The target is a Tsi6 domain-containing protein.

Target sequence: MNKKETLCEAIAINEERLKLTPDFEIYHSIARQLNYLLAIVDGKEKDESKLDKIILGHFAVREFEESDPELSQILKKCQNIAFDLELES

Starting nanobody, numbered sequentially along the chain: ELQLVESGGGLVQAGGSLTVSCAASGDVSRINIMGWSRQAPGKERELVAEISNEGITIYADTVKGRFTISRDNAKNTLYLQMNSLKPEDTAMYYCAALRVRGLESYEHWGQGTQVTVSG

Co-folded model of the target and the binder:
């Protein structure tokens, strides 16, 4: 899957979790970070200075690895996308 | 070099409150997460609380509702407000800063500040 497809899948999964638990701030943080990455990939966001602040991988491992393996796995892929984008800039 | 210096520990009676602080200095770049851990004598170090660069907090179940972590990025200072203290909270409290790189994290630790809860 390309970068955009992976980010869109992660956004969709995270939105389903948000519907069930709308007050969980970690899901909101994930949404903001994924939307930022998607905007970079789409060329709509020019400010790449926040790429080194992406912590999707930390949440994947610390919070979700046992409780939500689907979300954990896709967040790890998105963290790698953030790392790749940082190296390209 | 990143340096973390804790302060504010001391002796407090059960049911009391205490705030511990951690000042970060030196190379403070790329600190994605800061947190507090504690270690009582003869026990393993355990996570107490952490806060992300966006202000998202995670707390150990044993302290939820009693402790509040906060971060002043302008002062590079981390705080832990501890309320309703119990003798079980007695420990050395360590400040940590994490630089997250991909799936890896690189931890830096302070020297600790002792909190002792009597009664």
């Amino acid at each position: 899957m390309n970068k955009k497809e992976t980010l869109c899948e992660a956004i969709a999964i995270n939105e389903e979790r948000l519907k069930l638990t709308p007050d969980f701030e970690i899901y909101h943080s994930i949404a903001r970070q994924l939307n930022y990455l998607l905007a970079i990939v789409d060329g709509k966001e020019k400010d790449e200075s926040k790429l080194d602040k992406i912590i999707l991988g930390h949440f994947a491992v610390r919070e979700f690895e046992e409780s939500d393996p689907e979300l954990s796995q896709i967040l790890k892929k998105c963290q790698n996308i953030a790392f790749d984008l940082e190296l390209e800039s | 070099e990143l340096q973390l210096v804790e302060s504010g520990g001391g002796l407090v009676q059960a049911g009391g409150s205490l705030t511990v602080s951690c000042a970060a200095s030196g190379d403070v770049s790329r600190i994605n997460i800061m947190g507090w851990s504690r270690q009582a004598p003869g026990k393993e170090r355990e996570l107490v609380a952490e806060i992300s660069n966006e202000g998202i907090t995670i707390y150990a179940d044993t302290v939820k509702g009693r402790f509040t972590i906060s971060r002043d990025n302008a002062k590079n200072t981390l705080y832990l407000q501890m309320n309703s203290l119990k003798p079980e909270d007695t420990a050395m409290y360590y400040c940590a800063a994490l630089r997250v790189r991909g799936l890896e994290s690189y931890e830096h630790w302070g020297q600790g500040t002792q909190v002792t809860v009597s009664g």

All structures here are predicted, and every judgment of binding is computed from their interfaces rather than measured.

## Trial 1: Ile33

The substitution is isoleucine 33 to tyrosine, in the binder's CDR1, where the isoleucine rests against target Ile55 and His58. The variant comes out far behind the starting design in the prediction. It has no reliable modelled placement on the target, possibly because the space beside those residues is too tight for an aromatic ring.

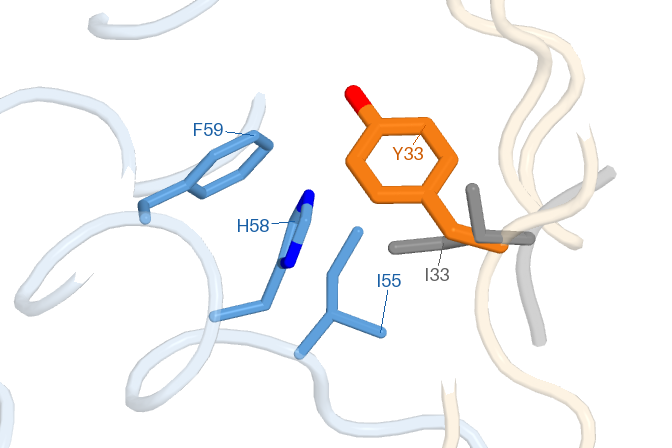
Isoleucine 33 to tyrosine, with the old side chain in gray, the new one in orange, and target Ile55, His58 and Phe59 in blue. Here and below, any dashes link polar atoms that lie close in one sampled model; the text follows the consensus of the predictions, so the two can differ.

## Trial 2: Asn32

This trial changes asparagine 32 to methionine in CDR1. The asparagine hydrogen-bonds to the backbone of target Asp52 and lies against target Ile55. The predicted effect is negative, and the binding geometry becomes uncertain. Methionine's side chain cannot donate a hydrogen bond, which is a likely cost.

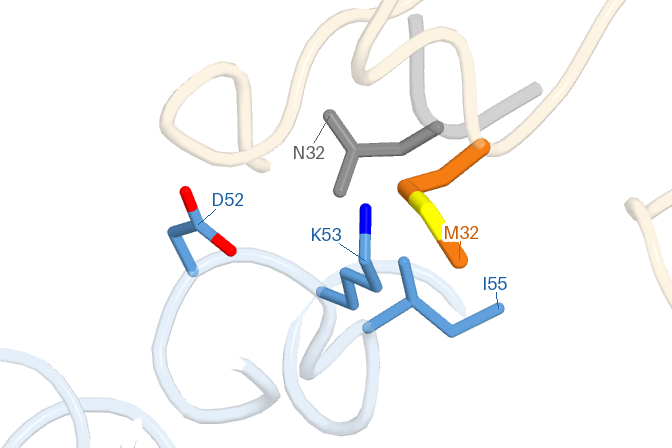
Asparagine 32 to methionine, beside target Asp52, Lys53 and Ile55.

## Trial 3: Glu54

Changing glutamate 54 to lysine reverses the charge of a CDR2 residue that forms a salt bridge with target Arg32 and a hydrogen bond with target Ser29. This is predicted to be strongly deleterious. No dependable complex emerges, but a lysine here would probably replace attraction to Arg32 with repulsion.

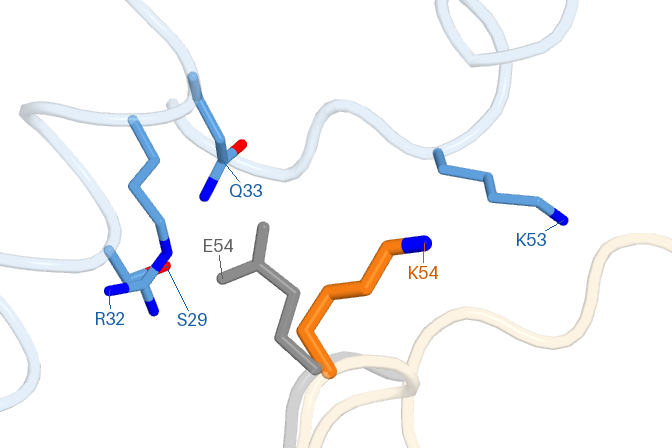
Glutamate 54 to lysine, overlaid on the earlier design's pose, with target Ser29, Arg32, Gln33 and Lys53.

## Trial 4: Glu50

The substitution glutamate 50 to arginine alters a CDR2 residue that hydrogen-bonds to target His58 and pairs with the charge of target Arg62. The variant falls behind the starting design in the prediction. Its contacts cannot be assigned with confidence, though losing the acidic partner for Arg62 is a plausible cause.

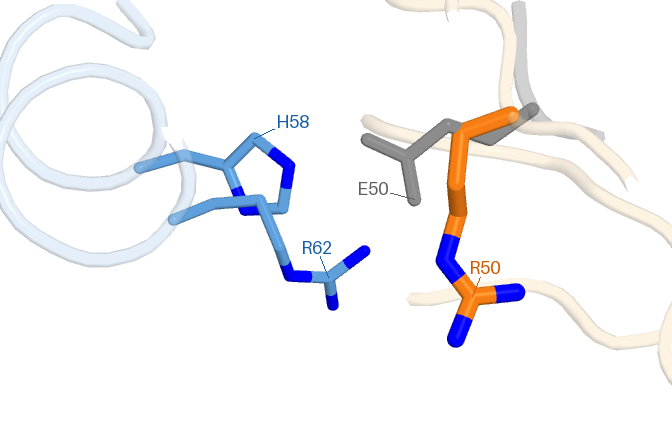
Glutamate 50 to arginine, superimposed on the earlier design's pose, with target His58 and Arg62.

## Trial 5: Ile56

Next is isoleucine 56 to tryptophan, at a CDR2 position nestled against Glu25, Ile26 and Ser29 on a target helix. The substitution is predicted to be deleterious, so the starting design stays in place. The variant's position on the target is unresolved; the large indole may not fit where isoleucine does.

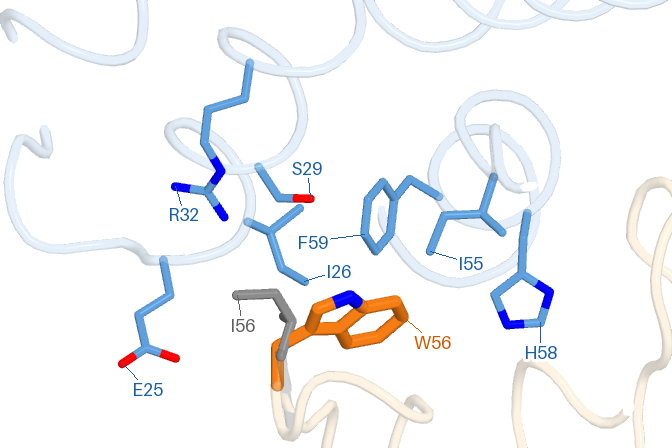
Isoleucine 56 to tryptophan, among target residues including Glu25, Ile26, Ser29 and Phe59.

## Trial 6: Ile33

Changing isoleucine 33 to valine trims a carbon from the CDR1 side chain that meets target Ile55 and His58. The variant comes out ahead in the prediction and becomes the best design so far, so Val33 is carried forward. Valine touches the same residues, and the contacts alone do not explain the gain. Together with the tyrosine result, it suggests a cramped site that suits a compact side chain.

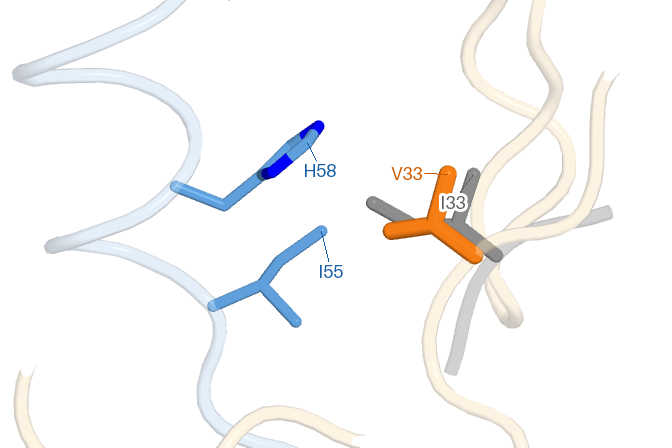
Isoleucine 33 to valine, next to target Ile55 and His58.

## Trial 7: Ser52

On the Val33 design, serine 52 to isoleucine enlarges a CDR2 residue that only grazes target Ile55. The effect is predicted to be negative. Isoleucine sits against target Ile55 and Phe59, so the design loses ground despite added hydrophobic contact. The extra bulk may crowd its neighbors, or the serine hydroxyl may help shape the loop.

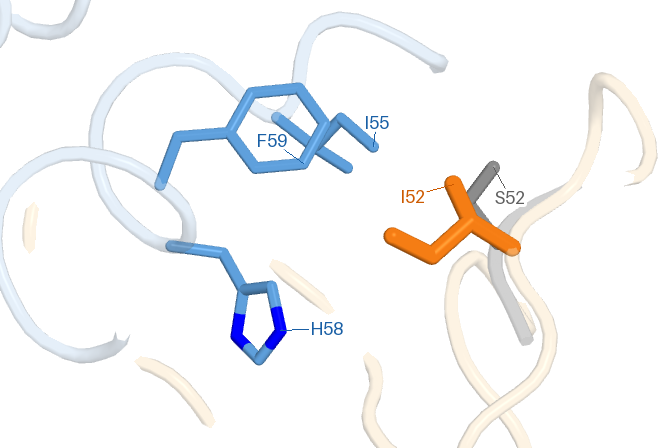
Serine 52 to isoleucine, with target Ile55, His58 and Phe59.

## Trial 8: Arg30 and Glu54

This trial combines arginine 30 to asparagine in CDR1 with glutamate 54 to aspartate in CDR2. The arginine lies against target Asp52 and forms salt bridges with it and target Glu86, while the glutamate engages target Ser29 and Arg32. In the prediction, the pair comes out behind the best design so far.

Binder Asp54 keeps both the hydrogen bond and the salt bridge, whereas binder Asn30 merely brushes target Asp52 and Lys53. The lost arginine salt bridges are the likelier cause, although neither substitution is tested alone.

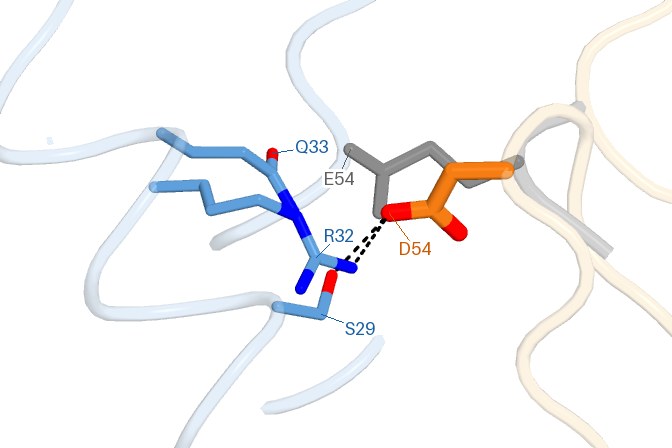
Glutamate 54 to aspartate, with target Ser29, Arg32 and Gln33.

## Trial 9: Val33 and Ser52

Here valine 33 to leucine in CDR1 accompanies serine 52 to glycine in CDR2. The valine contacts target Ile55 and His58, and the serine just reaches Ile55. The predicted effect is strongly negative, with no trustworthy arrangement of the two proteins. Leucine may fit the site poorly and glycine may loosen CDR2, but their contributions cannot be separated.

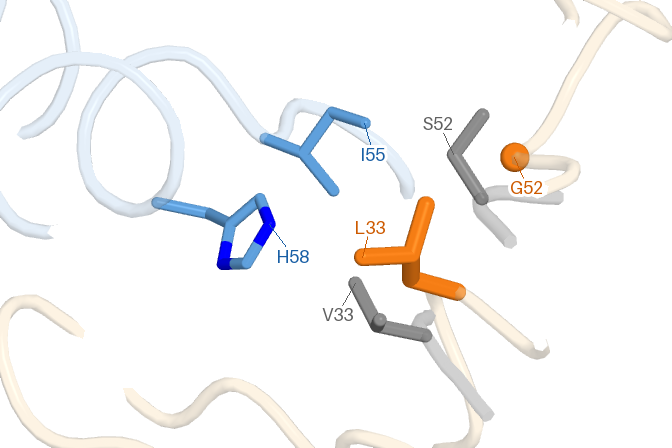
Valine 33 to leucine and serine 52 to glycine, near target Ile55 and His58.

## Trial 10: Asn32

Changing asparagine 32 to glutamine lengthens the CDR1 amide that bonds to the backbone of target Asp52 and leans on target Ile55. This is predicted to be deleterious. Glutamine retains both interactions and also meets target Lys53, but binder Arg30 loses its packing against Asp52. The longer side chain seems to keep its hydrogen bond at a neighbor's expense, so length may matter here as well as polarity.

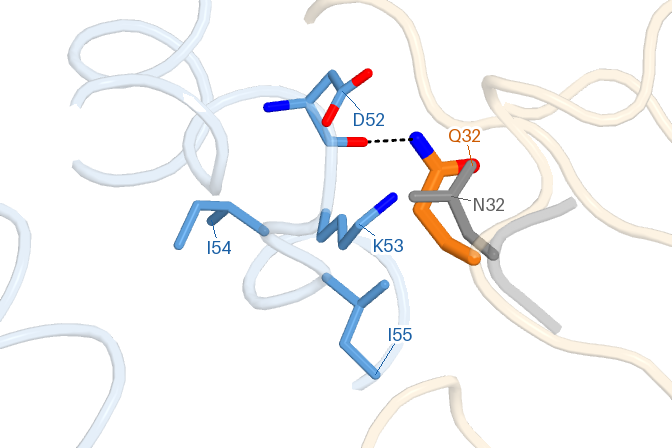
Asparagine 32 to glutamine, alongside target Asp52, Lys53, Ile54 and Ile55.

## Trial 11: Glu54

With glutamate 54 to threonine, a short, neutral side chain replaces the CDR2 partner of target Ser29 and Arg32. The prediction puts this variant far behind the best design so far and leaves its placement in doubt. Threonine can hydrogen-bond but cannot form a salt bridge, which suggests that removing the negative charge is costly even without reversing it.

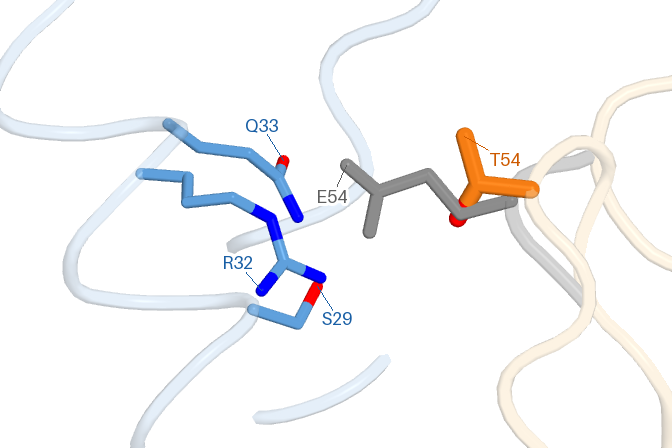
Glutamate 54 to threonine, near target Ser29, Arg32 and Gln33.

## Trial 12: Glu50

The substitution is glutamate 50 to methionine in CDR2. In the best design so far, the glutamate presses against target His58 and Arg62, with a hydrogen bond to the first and a salt bridge to the second. The change is predicted to be highly deleterious, and no clear binding mode remains. Methionine has similar reach, so the missing carboxylate is the probable reason.

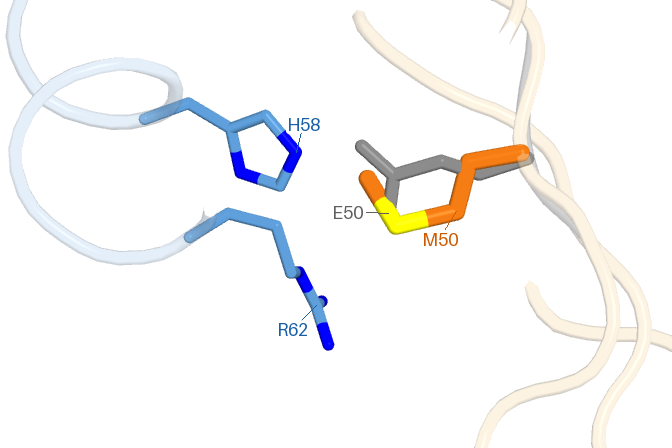
Glutamate 50 to methionine, laid over the earlier design's pose, with target His58 and Arg62.

## Trial 13: Arg30 and Glu54

This trial pairs arginine 30 to glutamate with glutamate 54 to serine. The CDR1 arginine forms salt bridges with target Asp52 and Glu86, and the CDR2 glutamate bonds to target Ser29 and Arg32. Their joint predicted effect is negative.

The complex is too uncertain to read contacts from. Binder Glu30 would presumably face like charges and binder Ser54 would lack the charge to pair with Arg32, but neither effect is isolated. The contacts do not explain why this setback is smaller than that of threonine 54 alone.

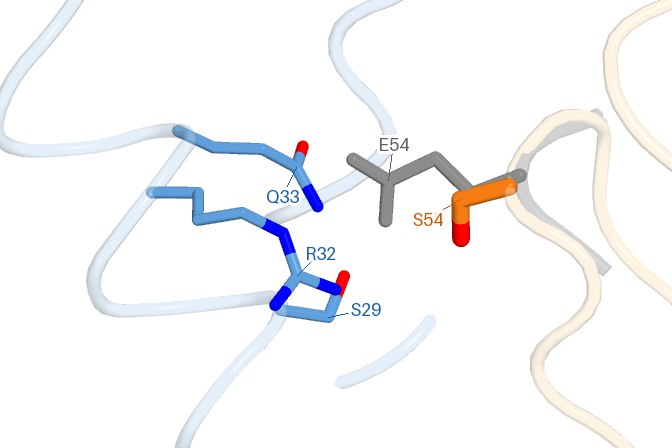
Glutamate 54 to serine, placed on the earlier design's pose, with target Ser29, Arg32 and Gln33.

## Trial 14: Ile56

Changing isoleucine 56 to leucine moves the branch point of a CDR2 side chain that now rests on target Glu25, Ser29 and Phe59. The variant comes out behind in the prediction. Leucine keeps Glu25 and Phe59 but loses Ser29, while binder Leu98 gains a contact with target His58. Since tryptophan also falls behind, the site appears to favor isoleucine's shape over hydrophobicity alone.

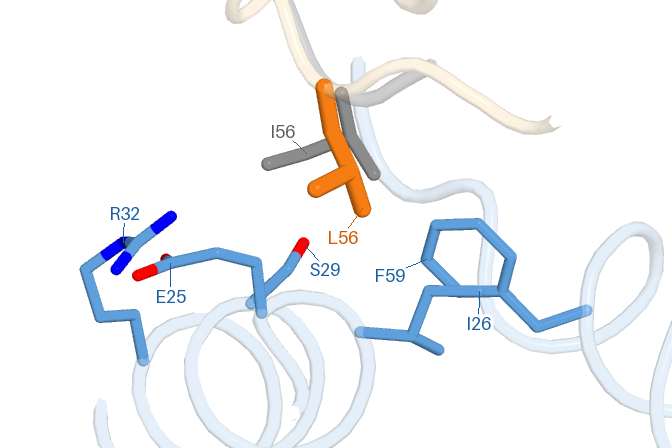
Isoleucine 56 to leucine, with target Glu25, Ile26, Ser29, Arg32 and Phe59.

## Trial 15: Glu50

The substitution glutamate 50 to leucine puts a hydrocarbon where the CDR2 acid bonds to target His58 and Arg62. A large negative effect is predicted, and the variant cannot be positioned reliably. As with methionine, a nonpolar residue probably leaves these polar target groups without a partner. Arginine's milder setback, on the starting design, shows that charge alone does not account for the size of the losses.

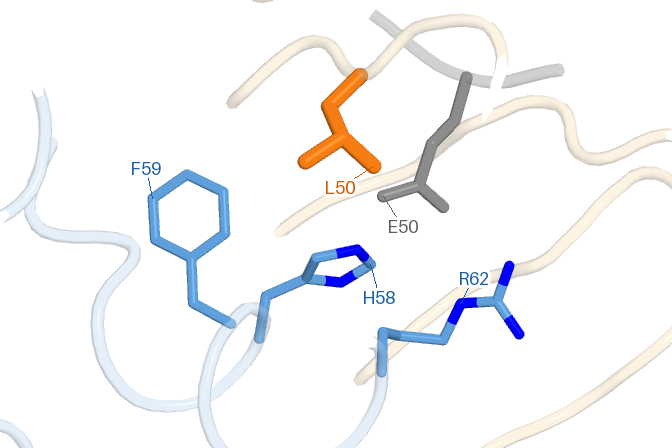
Glutamate 50 to leucine, beside target His58, Phe59 and Arg62.

## Trial 16: Val100 and Arg101

Two CDR3 substitutions come together, valine 100 to isoleucine and arginine 101 to isoleucine. The valine touches target Ile55, and the arginine lies against target Phe83. The pair is predicted to be strongly beneficial, and both join Val33 in the best design so far.

Binder Ile100 keeps Ile55 and also reaches target His58, while binder Ile101 stays on Phe83. Elsewhere, binder Arg30 loses its salt bridge to target Asp52, and binder Val33 its contact with Ile55. Fuller packing at 100 and a nonpolar partner for the phenyl ring at 101 could each outweigh those losses, but the credit belongs to the pair.

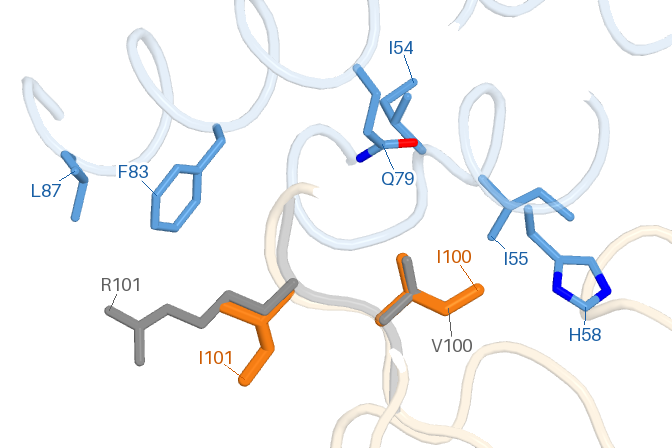
Valine 100 to isoleucine and arginine 101 to isoleucine, among target residues including Ile55, His58, Gln79 and Phe83.

## Trial 17: Asn53

This trial changes asparagine 53 to glutamate in CDR2. The asparagine hydrogen-bonds to the backbone of target Lys53 in the starting design, but makes only glancing contact with that residue in the best design so far. The predicted effect is positive, and the substitution is kept. Binder Glu53 forms a salt bridge with target Lys53, and this new charge pair probably accounts for the gain.

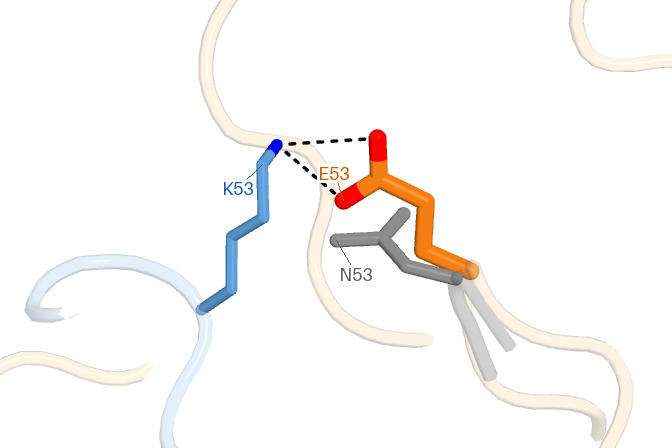
Binder asparagine 53 to glutamate, beside target Lys53.

## The best design and what the predictions favor

The best design overall carries Val33, Glu53, Ile100 and Ile101, and comes out far ahead of the start in the prediction, with a confidently modelled interface.

Final sequence: ELQLVESGGGLVQAGGSLTVSCAASGDVSRINVMGWSRQAPGKERELVAEISEEGITIYADTVKGRFTISRDNAKNTLYLQMNSLKPEDTAMYYCAALRIIGLESYEHWGQGTQVTVSG

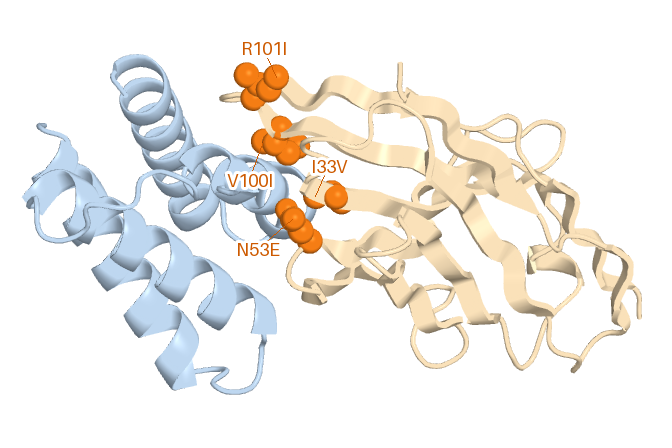
The whole final complex, with the target in pale blue, the binder in pale orange, and side chains that differ from the start as orange spheres.

The predictions favor an acidic CDR2, with Glu50 facing target His58 and Arg62, Glu53 facing target Lys53, and Glu54 facing target Ser29 and Arg32. In CDR1 they favor a short amide at 32 for the backbone of target Asp52. They also appear to favor arginine at 30, near target Asp52 and Glu86, though that evidence comes only from paired substitutions.

The favored nonpolar contacts come from beta-branched side chains: Val33 against target His58, Ile56 against target Glu25, Ile26, Ser29 and Phe59, and the Ile100 and Ile101 pair against target Ile55, His58 and Phe83. Binder Ile58 also meets target Ile26 and Phe59, and binder Leu103 meets target Lys76, Gln79 and Asn80, but no trial varies either.

On these predictions, the changes most worth avoiding are loss of the acid at binder position 50 or 54 and an aromatic ring at 33. Longer side chains at 32, added bulk at 52, and leucine or tryptophan at 56 are also disfavored, even where they bring new contacts.